Substitutions in a nanobody designed against the UPF0102 protein BN685_00032

The binder covered a surface of BN685_00032, a UPF0102 protein from Eubacteriales, made up of part of a helix near the N-terminus, short helical segments in the middle of the chain, and strands near the C-terminus, together with adjoining loop residues. It was a nanobody (VHH) of 123 residues. Nothing was measured in a laboratory, and both the structures and the effect of each change came from computational prediction.

The target sequence, which may represent one domain of the protein, was: MINQRQELGKEGEDFATNYLQKLGYEIIDRNFECKQGEIDIIAKDKNEYVFIEVKTRQNFHYGMPCEAVDERKQKHIWNATRYYIYSHKLEDQYIRIDVIEIYKRKNRFYLHHIKQIK

The starting binder sequence was: QVQLVESGGGLAKPGGSLRLSCVATGTDLRFYDAGWYRQAPGKDRELVAEITKDGDIDYADSVKGRFTISRDDAKNAVYLQMSDLKSEDTAVYYCNIARPADEDDPNLMVTYWGQGTRVTVSS

Folding the sequences together gives this model.
Amino acid sequence: MINQRQELGKEGEDFATNYLQKLGYEIIDRNFECKQGEIDIIAKDKNEYVFIEVKTRQNFHYGMPCEAVDERKQKHIWNATRYYIYSHKLEDQYIRIDVIEIYKRKNRFYLHHIKQIK
Amino acid sequence: QVQLVESGGGLAKPGGSLRLSCVATGTDLRFYDAGWYRQAPGKDRELVAEITKDGDIDYADSVKGRFTISRDDAKNAVYLQMSDLKSEDTAVYYCNIARPADEDDPNLMVTYWGQGTRVTVSS
């Protein structure tokens, strides 16, 4: 069970990366970490820098799109994003934060891309 | 820019009926499998009914014989006819569609969800 979650998480990030590349995103970095948080994928969609959290789920615990993402998780994403923007001099760039949810059902992966959660 | 808009939820009495509708915009529903899910307060989201793009239908055991899923690809819509409603059917109902990200590799499905429509069954 725990090893399956770790394997699902790794597969999920790889599927998300491939999905974004097929949409025409440029992948800038993966698994960025700082003391305030982490960002799973950093990409560019035309003129927008996109900071992406990939959530892998074993079941349908996810709240529907009309329910907010956990505010503590949003705080961590924002803090890591602010640090990345500062350290890479991106203060005057267009910024977007997305969530990609992935779950496995019947031996297939289902990807739900939630653009601009803020 | 795919959007799913559910409608038809509301208040019903036990034994009553409601018809849920889900209209897709920004895409062509013919290429998608579609389904209805529901989530009651404090519970996990569960499958209610699904209908593939080829017309194969599956229902959760709890709704068999009472609910009917259908699709009208010309109207870009998916429906759930709910009959003989029970208090345990109270939930937010969500429309879902999914298709392969790559037509040659069906292992990754891209999926979209509606915002939900509330169904309340109370005496």
């Amino acid at each position: 069970m725990i090893n399956q979650r770790q394997e699902l998480g790794k597969e999920g990030e790889d599927f998300a990366t491939n999905y974004l590349q097929k949409l025409g995103y440029e992948i800038i970095d993966r698994n960025f970490e700082c003391k305030q948080g982490e960002i799973d994928i950093i990409a560019k969609d035309k003129n927008e820098y996109v900071f992406i959290e990939v959530k892998t789920r074993q079941n349908f615990h996810y709240g529907m799109p009309c329910e907010a993402v956990d505010e503590r998780k949003q705080k961590h994403i924002w803090n890591a994003t602010r640090y990345y923007i500062y350290s890479h001099k991106l203060e005057d760039q267009y910024i977007r934060i997305d969530v990609i949810e992935i779950y496995k059902r019947k031996n297939r992966f289902y990807l739900h891309h939630i653009k601009q959660i803020k | 820019q795919v959007q799913l808009v559910e409608s038809g939820g509301g208040l019903a009495k036990p034994g009553g009926s409601l018809r849920l509708s889900c209209v897709a915009t920004g895409t062509d529903l013919r290429f998608y499998d579609a389904g209805w899910y529901r989530q009651a307060p404090g519970k996990d989201r569960e499958l209610v009914a699904e209908i593939t793009k080829d017309g194969d239908i599956d229902y959760a055991d709890s709704v068999k014989g009472r609910f009917t899923i259908s699709r009208d690809d010309a109207k870009n819509a998916v429906y759930l006819q709910m009959s003989d409603l029970k208090s345990e059917d109270t939930a937010v109902y969500y429309c879902n569609i999914a298709r392969p990200a790559d037509e040659d590799d069906p292992n990754l499905m891209v999926t979209y969800w509606g915002q939900g429509t509330r169904v309340t069954v109370s005496s």

Residues were numbered sequentially along each chain, without an antibody numbering scheme. In the starting model, the binder's CDR3 ran alongside a target strand and formed backbone hydrogen bonds with its Phe109 and Leu111, while binder framework residues lay against the target's Phe60, His61, Tyr62 and Met64. Each step made one or more substitutions in the running best, which was initially the starting design, and compared the variant with it.

The first step put lysine in place of Asn107 and alanine in place of Leu108, both in the binder's CDR3. Asn107 had shared a backbone hydrogen bond with the target's Phe109, and Leu108 had rested against the target's Phe15, Phe109 and Leu111. The prediction was that this variant may well bind less tightly than the running best, and it was set aside. Lys107 preserved the backbone bond, but Ala108 reached only Phe15, and the binder's Arg45 left the target's Phe60. Because the substitutions came together, the decline could not be assigned to either.

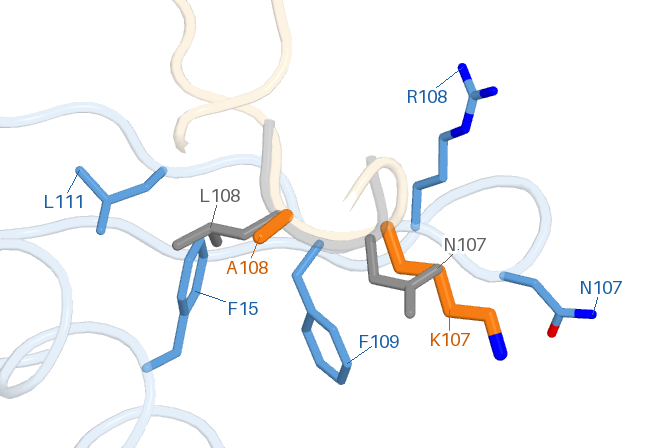
Lysine in place of binder Asn107 and alanine in place of Leu108 near target Phe15, Phe109 and Leu111, with old side chains in gray, new ones in orange and target residues in blue. Dashes in these pictures mark polar contacts in a single prediction; only those that persist from model to model count as bonds in the text.

The second step combined aspartate in place of Glu50, in CDR2, with methionine in place of Ala98, in CDR3. Glu50 had formed a salt bridge with the target's Arg105, and Ala98 had sat against the target's Tyr110. The binder bearing both was predicted to engage the target far less tightly than the running best and was discarded. The model could not place it on the target with confidence, so no new contacts could be read. A bulky methionine may have crowded Tyr110, although the pairing left the cause open.

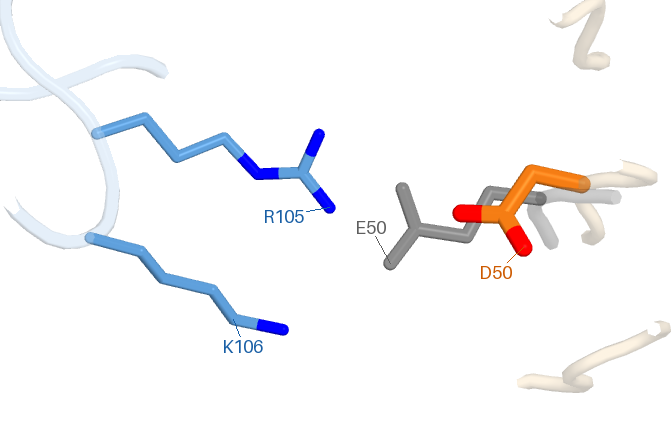
Aspartate in place of binder Glu50, shown with target Arg105 and Lys106.

The third step introduced glutamate in place of Asp33, in CDR1, and lysine in place of Arg99, in CDR3. Neither original residue had made consistent contact with the target. The pair improved predicted affinity, and the variant became the running best. Glu33 formed a salt bridge with the target's Arg108 and a hydrogen bond with its Tyr110, while Lys99 remained out of contact. The binder's Arg45 also came to rest on the target's Pro65. Glutamate's extra methylene plausibly brought the negative charge within reach of these partners, but neither substitution was tested separately.

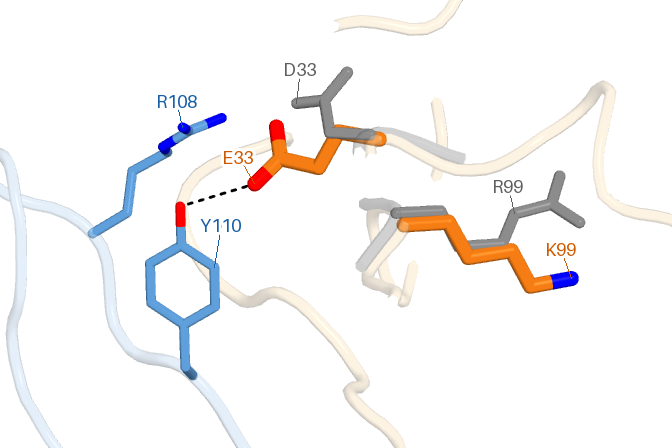
Glutamate in place of binder Asp33 and lysine in place of Arg99, shown with target Arg108 and Tyr110.

The fourth step placed arginine where the binder's CDR3 had Tyr112, a residue that only grazed the target's His112. The model suggested that this hindered recognition of the target, and tyrosine was retained. Arg112 found no lasting partner. So marginal a lost contact did not account well for the result.

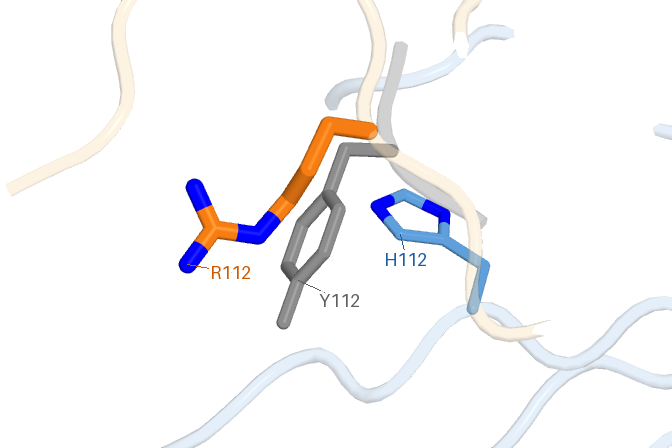
Arginine in place of binder Tyr112, shown with target His112.

The fifth step tested tyrosine in place of the binder's Met109, in CDR3. The methionine had lain against the target's Arg108 and Tyr110, with its backbone hydrogen-bonded to the target's Phe109 and Leu111. By prediction, this variant may well bind about as tightly as the running best, and methionine stayed. Tyr109 reproduced these contacts and added a hydrogen bond to Arg108, and the binder's Tyr37 gained one to the target's Arg105. The position evidently had room for a ring, but the added bonds brought no clear return, perhaps because exposed polar groups bond equally well with water.

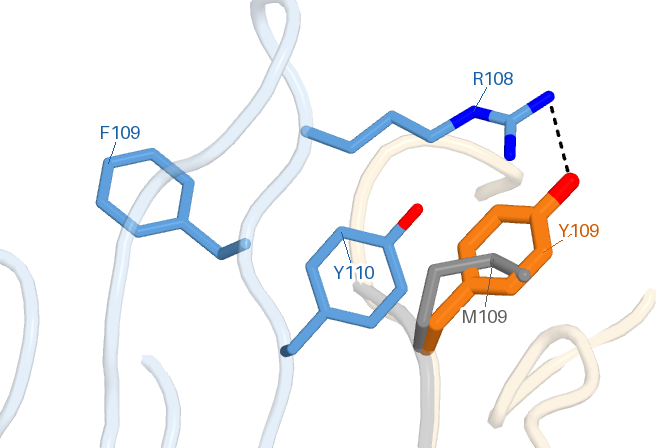
Tyrosine in place of binder Met109, shown with target Arg108, Phe109 and Tyr110.

The sixth step paired tryptophan in place of the binder's Glu33 with valine in place of its Met109. Both original residues had met the target's Arg108 and Tyr110, the glutamate through polar bonds and the methionine through packing. The binder bearing this pair was expected to engage the target far less tightly than the running best and was dropped. Val109 kept the packing and backbone bonds, whereas Trp33 merely brushed Arg108. The binder's Glu50 lost its salt bridges, which by then involved the target's Arg105 and Lys106, and its Ala98 parted from Tyr110. Replacing an acid with a large neutral ring may have unsettled this basic patch, though a contribution from valine could not be excluded.

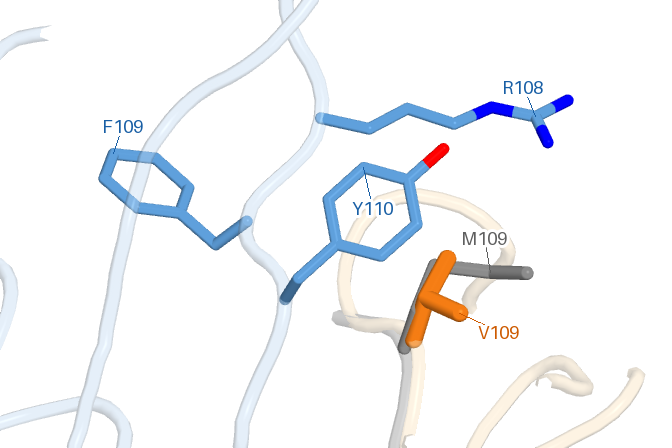
Valine in place of binder Met109, shown with target Arg108, Phe109 and Tyr110.

The seventh step put lysine in place of the binder's Glu50, which had been ion-paired with the target's Arg105 and Lys106. This weakened predicted affinity, and glutamate was kept. Lys50 made no persistent contact, the binder's Glu33 lost its bonds to the target's Arg108 and Tyr110, and the binder's Ala98 also left Tyr110. A positive charge facing a positive surface was probably repelled, loosening the neighbouring contacts as well.

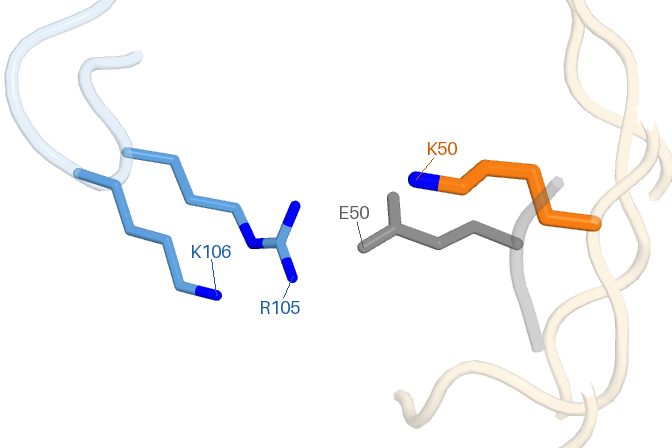
Lysine in place of binder Glu50, shown with target Arg105 and Lys106.

The eighth step introduced leucine in place of Ala101, a CDR3 residue with no regular contact with the target. The model suggested that this enhanced recognition, and the variant became the running best. Leu101 settled against Phe15, Asn18, Tyr19 and Lys22 on the target's helix, while the binder's Leu108 gave up its contact with the target's Leu111. The larger nonpolar side chain probably covered aromatic rings and aliphatic surface that alanine had left exposed.

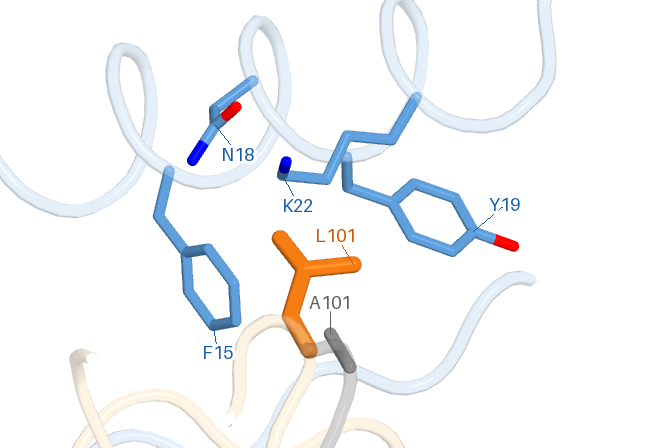
Leucine in place of binder Ala101, shown with target Phe15, Asn18, Tyr19 and Lys22.

The ninth step returned to aspartate in place of the binder's Glu50, now as a single substitution at the residue bridging to the target's Arg105 and Lys106. Taken alone, this variant was predicted to bind about as tightly as the running best, so glutamate remained. Asp50 maintained the salt bridges, and the binder's Glu33 gained one with Arg105. Charge appeared to matter more here than length. This also pointed to Met98 as the likelier source of the large decline in the second step, although the rest of the binder had changed in between.

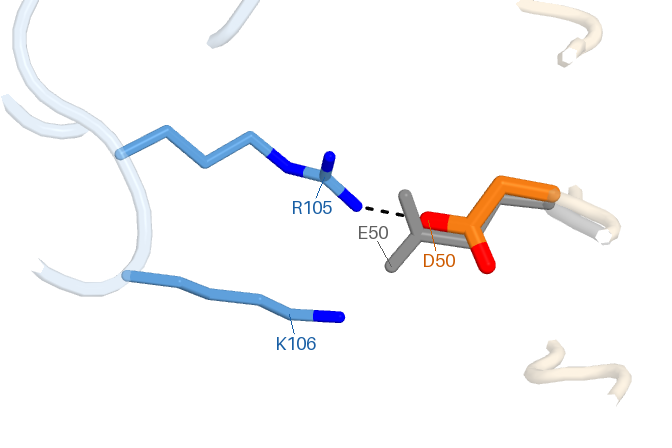
Aspartate in place of binder Glu50, shown with target Arg105 and Lys106.

The tenth step placed asparagine where CDR3 had Asp102, which had lain against the target's Lys22 and formed a salt bridge with it. In the model, the binder bearing Asn102 engaged the target about as tightly as the running best, and it was not adopted. A hydrogen bond to Lys22 replaced the salt bridge, and the binder's Arg45 lost contact with the target's Met64. A neutral polar partner seemed sufficient for this lysine.

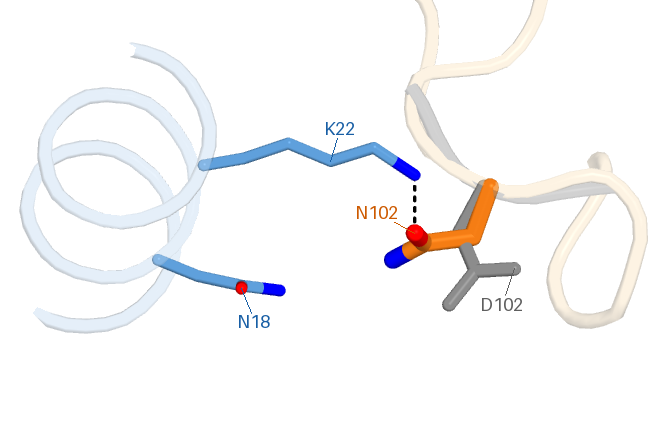
Asparagine in place of binder Asp102, shown with target Asn18 and Lys22.

The eleventh step tested threonine in place of the binder's Leu101, which had covered the target's Phe15, Asn18, Tyr19 and Lys22. Computed affinity weakened, and leucine was retained. Thr101 made only glancing contact with Tyr19. The binder's Thr111 gained packing against the target's His112 but lost a side-chain hydrogen bond to the backbone of the target's Leu111. Threonine was probably too short and too polar to cover the helix face.

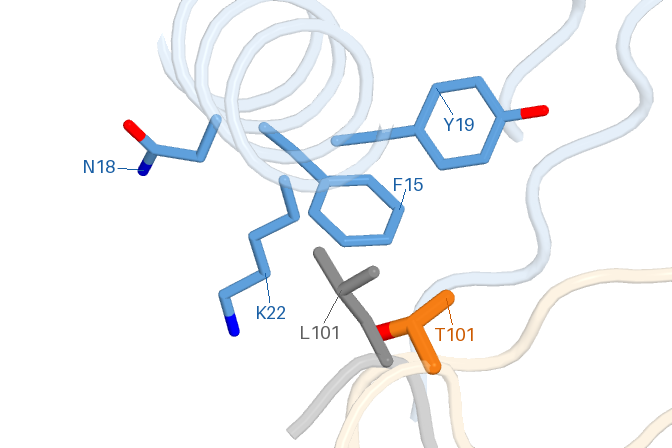
Threonine in place of binder Leu101, shown with target Phe15, Asn18, Tyr19 and Lys22.

The twelfth step put asparagine in place of the binder's Leu108, which at this stage touched the target's Phe15 and Phe109. The model suggested enhanced recognition of the target, and the variant became the running best. Asn108 touched only Phe15 and formed no new bond with the target, so the contacts did not explain the gain. An effect on the shape of CDR3 was possible but was not demonstrated.

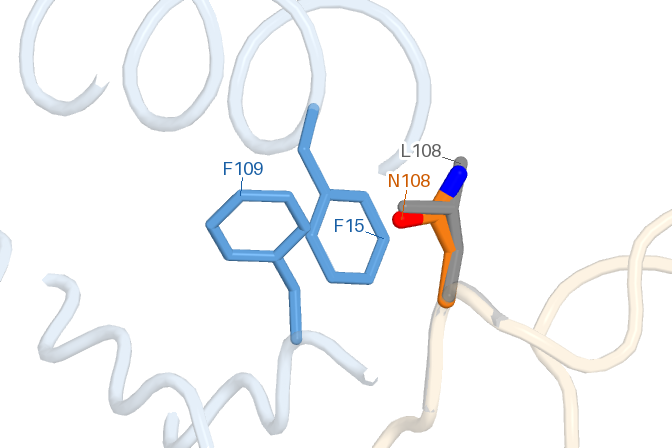
Asparagine in place of binder Leu108, shown with target Phe15 and Phe109.

The thirteenth step introduced arginine in place of Lys53, a CDR2 residue without a stable target contact. On its own, this variant was expected to bind about as tightly as the running best, and lysine stayed. Arg53 likewise found no partner, and the binder's Tyr37 lost contact with the target's Phe60. Exchanging basic residues away from the interface presumably changed little.

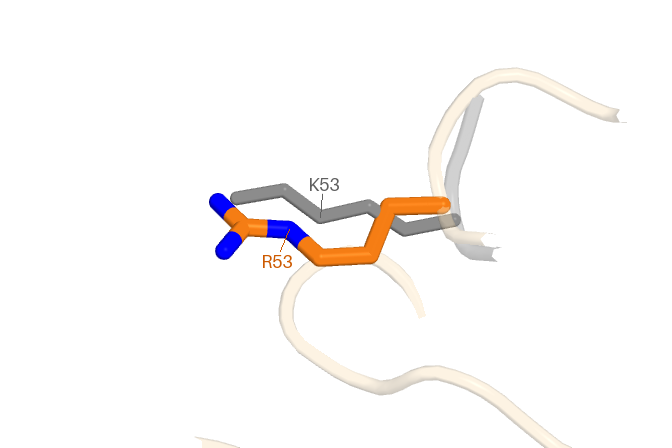
Arginine in place of binder Lys53, with no target residue near enough to be drawn.

The fourteenth step tested methionine in place of Ala34, in CDR1, which had also been out of contact. The binder bearing Met34 was predicted to engage the target about as tightly as the running best and was not carried forward. The longer side chain still did not meet the target, which probably explained the result. The binder's Arg45 exchanged its contact with the target's Pro65 for one with Tyr62.

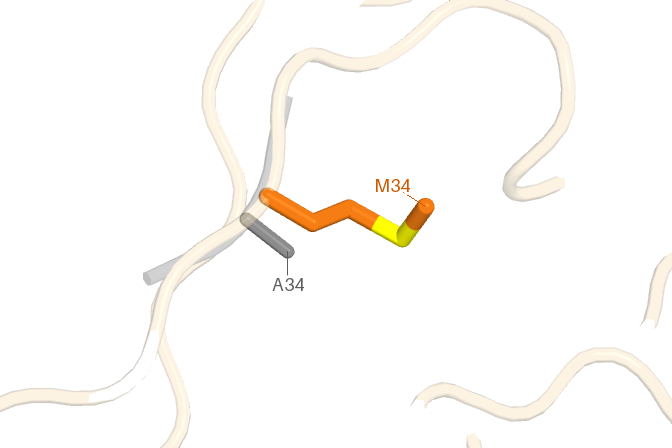
Methionine in place of binder Ala34, with no target residue near enough to be drawn.

The fifteenth step combined methionine in place of the binder's Ala34 with arginine in place of its Lys53, neither of which had engaged the target. Predicted affinity was left essentially as it was, and the running best stood. Both new side chains stayed clear of the target, with no sign that the substitutions cooperated.

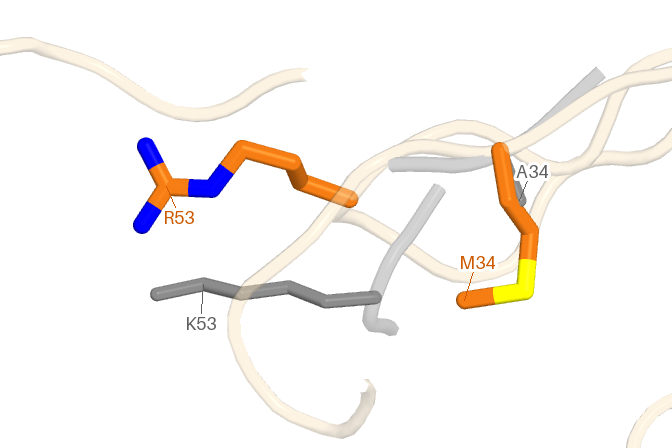
Methionine in place of binder Ala34 and arginine in place of Lys53, with no target residue near enough to be drawn.

The sixteenth step restored alanine in place of the binder's Leu101, the residue lying on the target's Phe15, Asn18, Tyr19 and Lys22. The model suggested that this hindered recognition, and leucine was kept. Ala101 reached only Phe15, and a new contact between the binder's Tyr94 and the target's Pro65 did not compensate. Nonpolar bulk at this position thus seemed to remain important after Asn108 had been introduced.

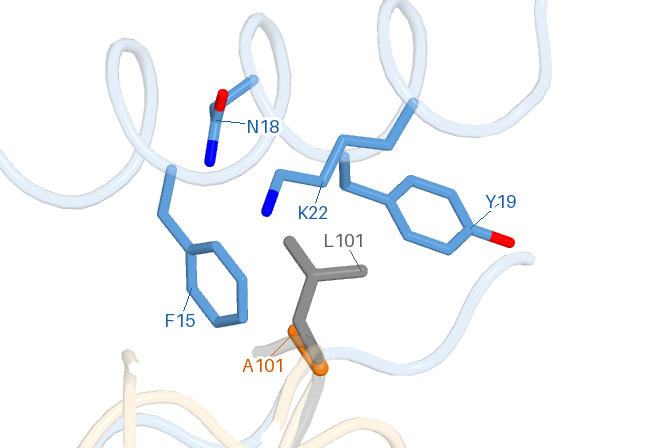
Alanine in place of binder Leu101, shown with target Phe15, Asn18, Tyr19 and Lys22.

The seventeenth step put tyrosine in place of the binder's Thr111, in CDR3. The threonine had packed against the target's Tyr110 and bonded to the backbone of the target's Leu111 through both its main chain and its side chain. Taken alone, this variant was predicted to bind far less tightly than the running best, and it was rejected. Tyr111 retained the packing and main-chain bond but not the side-chain bond, and the binder's Trp113 parted from the target's Pro65. Threonine's hydroxyl sits close to the backbone, where it can reinforce strand pairing, and the much larger tyrosine probably could neither do this nor fit as well.

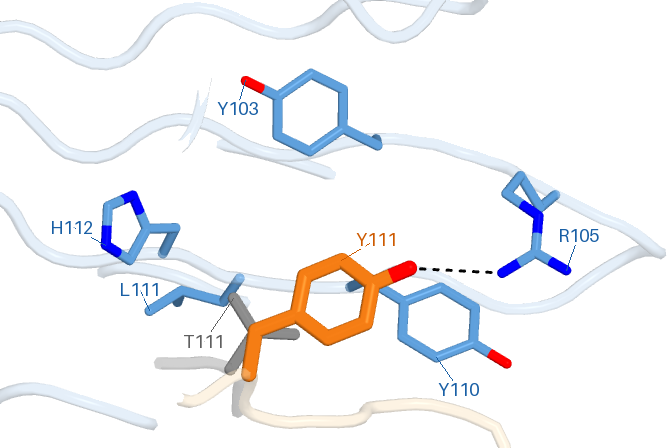
Tyrosine in place of binder Thr111, shown with target Tyr103, Arg105, Tyr110, Leu111 and His112.

The eighteenth step paired histidine in place of Tyr32 with methionine in place of Ala34, both CDR1 residues lacking consistent target contacts. The binder bearing them was computed to engage the target about as tightly as the running best, and neither was kept. His32 and Met34 also stayed off the target, which likely accounted for the absence of an effect.

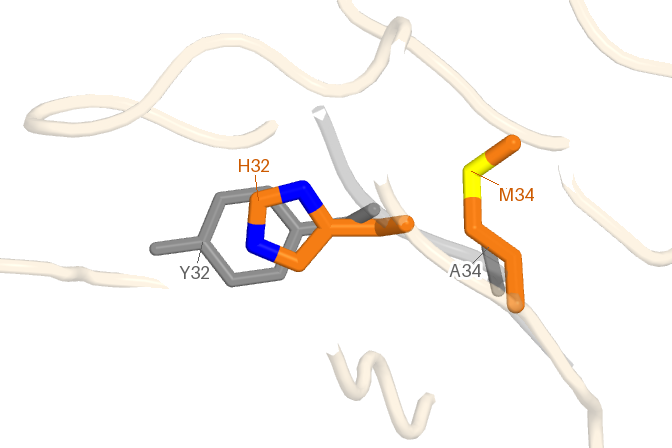
Histidine in place of binder Tyr32 and methionine in place of Ala34, with no target residue near enough to be drawn.

The best design overall was the one from the twelfth step, carrying glutamate in place of Asp33, lysine in place of Arg99, leucine in place of Ala101 and asparagine in place of Leu108. Its interface was modelled with confidence, and it was predicted to bind far better than the starting design.

Its sequence was: QVQLVESGGGLAKPGGSLRLSCVATGTDLRFYEAGWYRQAPGKDRELVAEITKDGDIDYADSVKGRFTISRDDAKNAVYLQMSDLKSEDTAVYYCNIAKPLDEDDPNNMVTYWGQGTRVTVSS

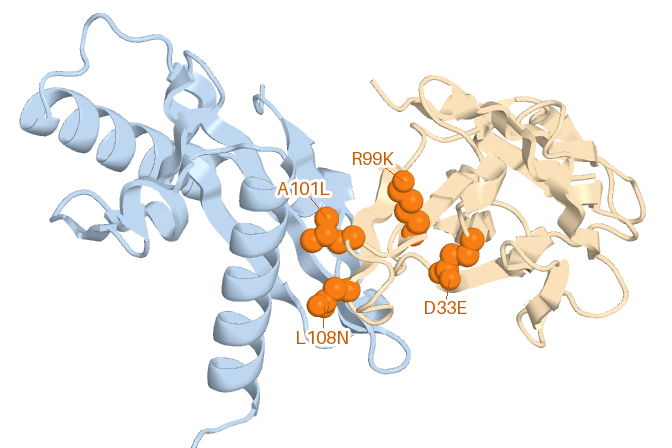
The final complex, with the target in pale blue, the binder in pale orange and the side chains that differ from the start as orange spheres.

Overall, the predictions favored a binder whose CDR3 paired with the target strand at Phe109 and Leu111 through the backbones of binder residues 107, 109 and 111, with threonine at 111 adding its hydroxyl. They favored a sizeable nonpolar side chain, leucine, at binder position 101 against the target's Phe15, Asn18, Tyr19 and Lys22. Facing the target's Arg105, Lys106 and Arg108, they favored acids: glutamate at binder position 33, adopted together with Lys99, and either glutamate or aspartate at 50. Asparagine was preferred to leucine at binder position 108 for reasons that remained unclear. The binder's Tyr37, Gln39, Asp44, Arg45 and Trp113 covered the target's Phe60, His61, Met64 and Pro65, but were never varied.

The predictions tolerated methionine or tyrosine at binder position 109, aspartate or asparagine at 102, and the substitutions tried at 32, 34 and 53. They disfavored a positive charge at binder position 50, small side chains at 101, a bulky ring at 111 and arginine at 112. Tryptophan at 33 with valine at 109, lysine at 107 with alanine at 108, and methionine at 98 with aspartate at 50 were also disfavored, though only as pairs.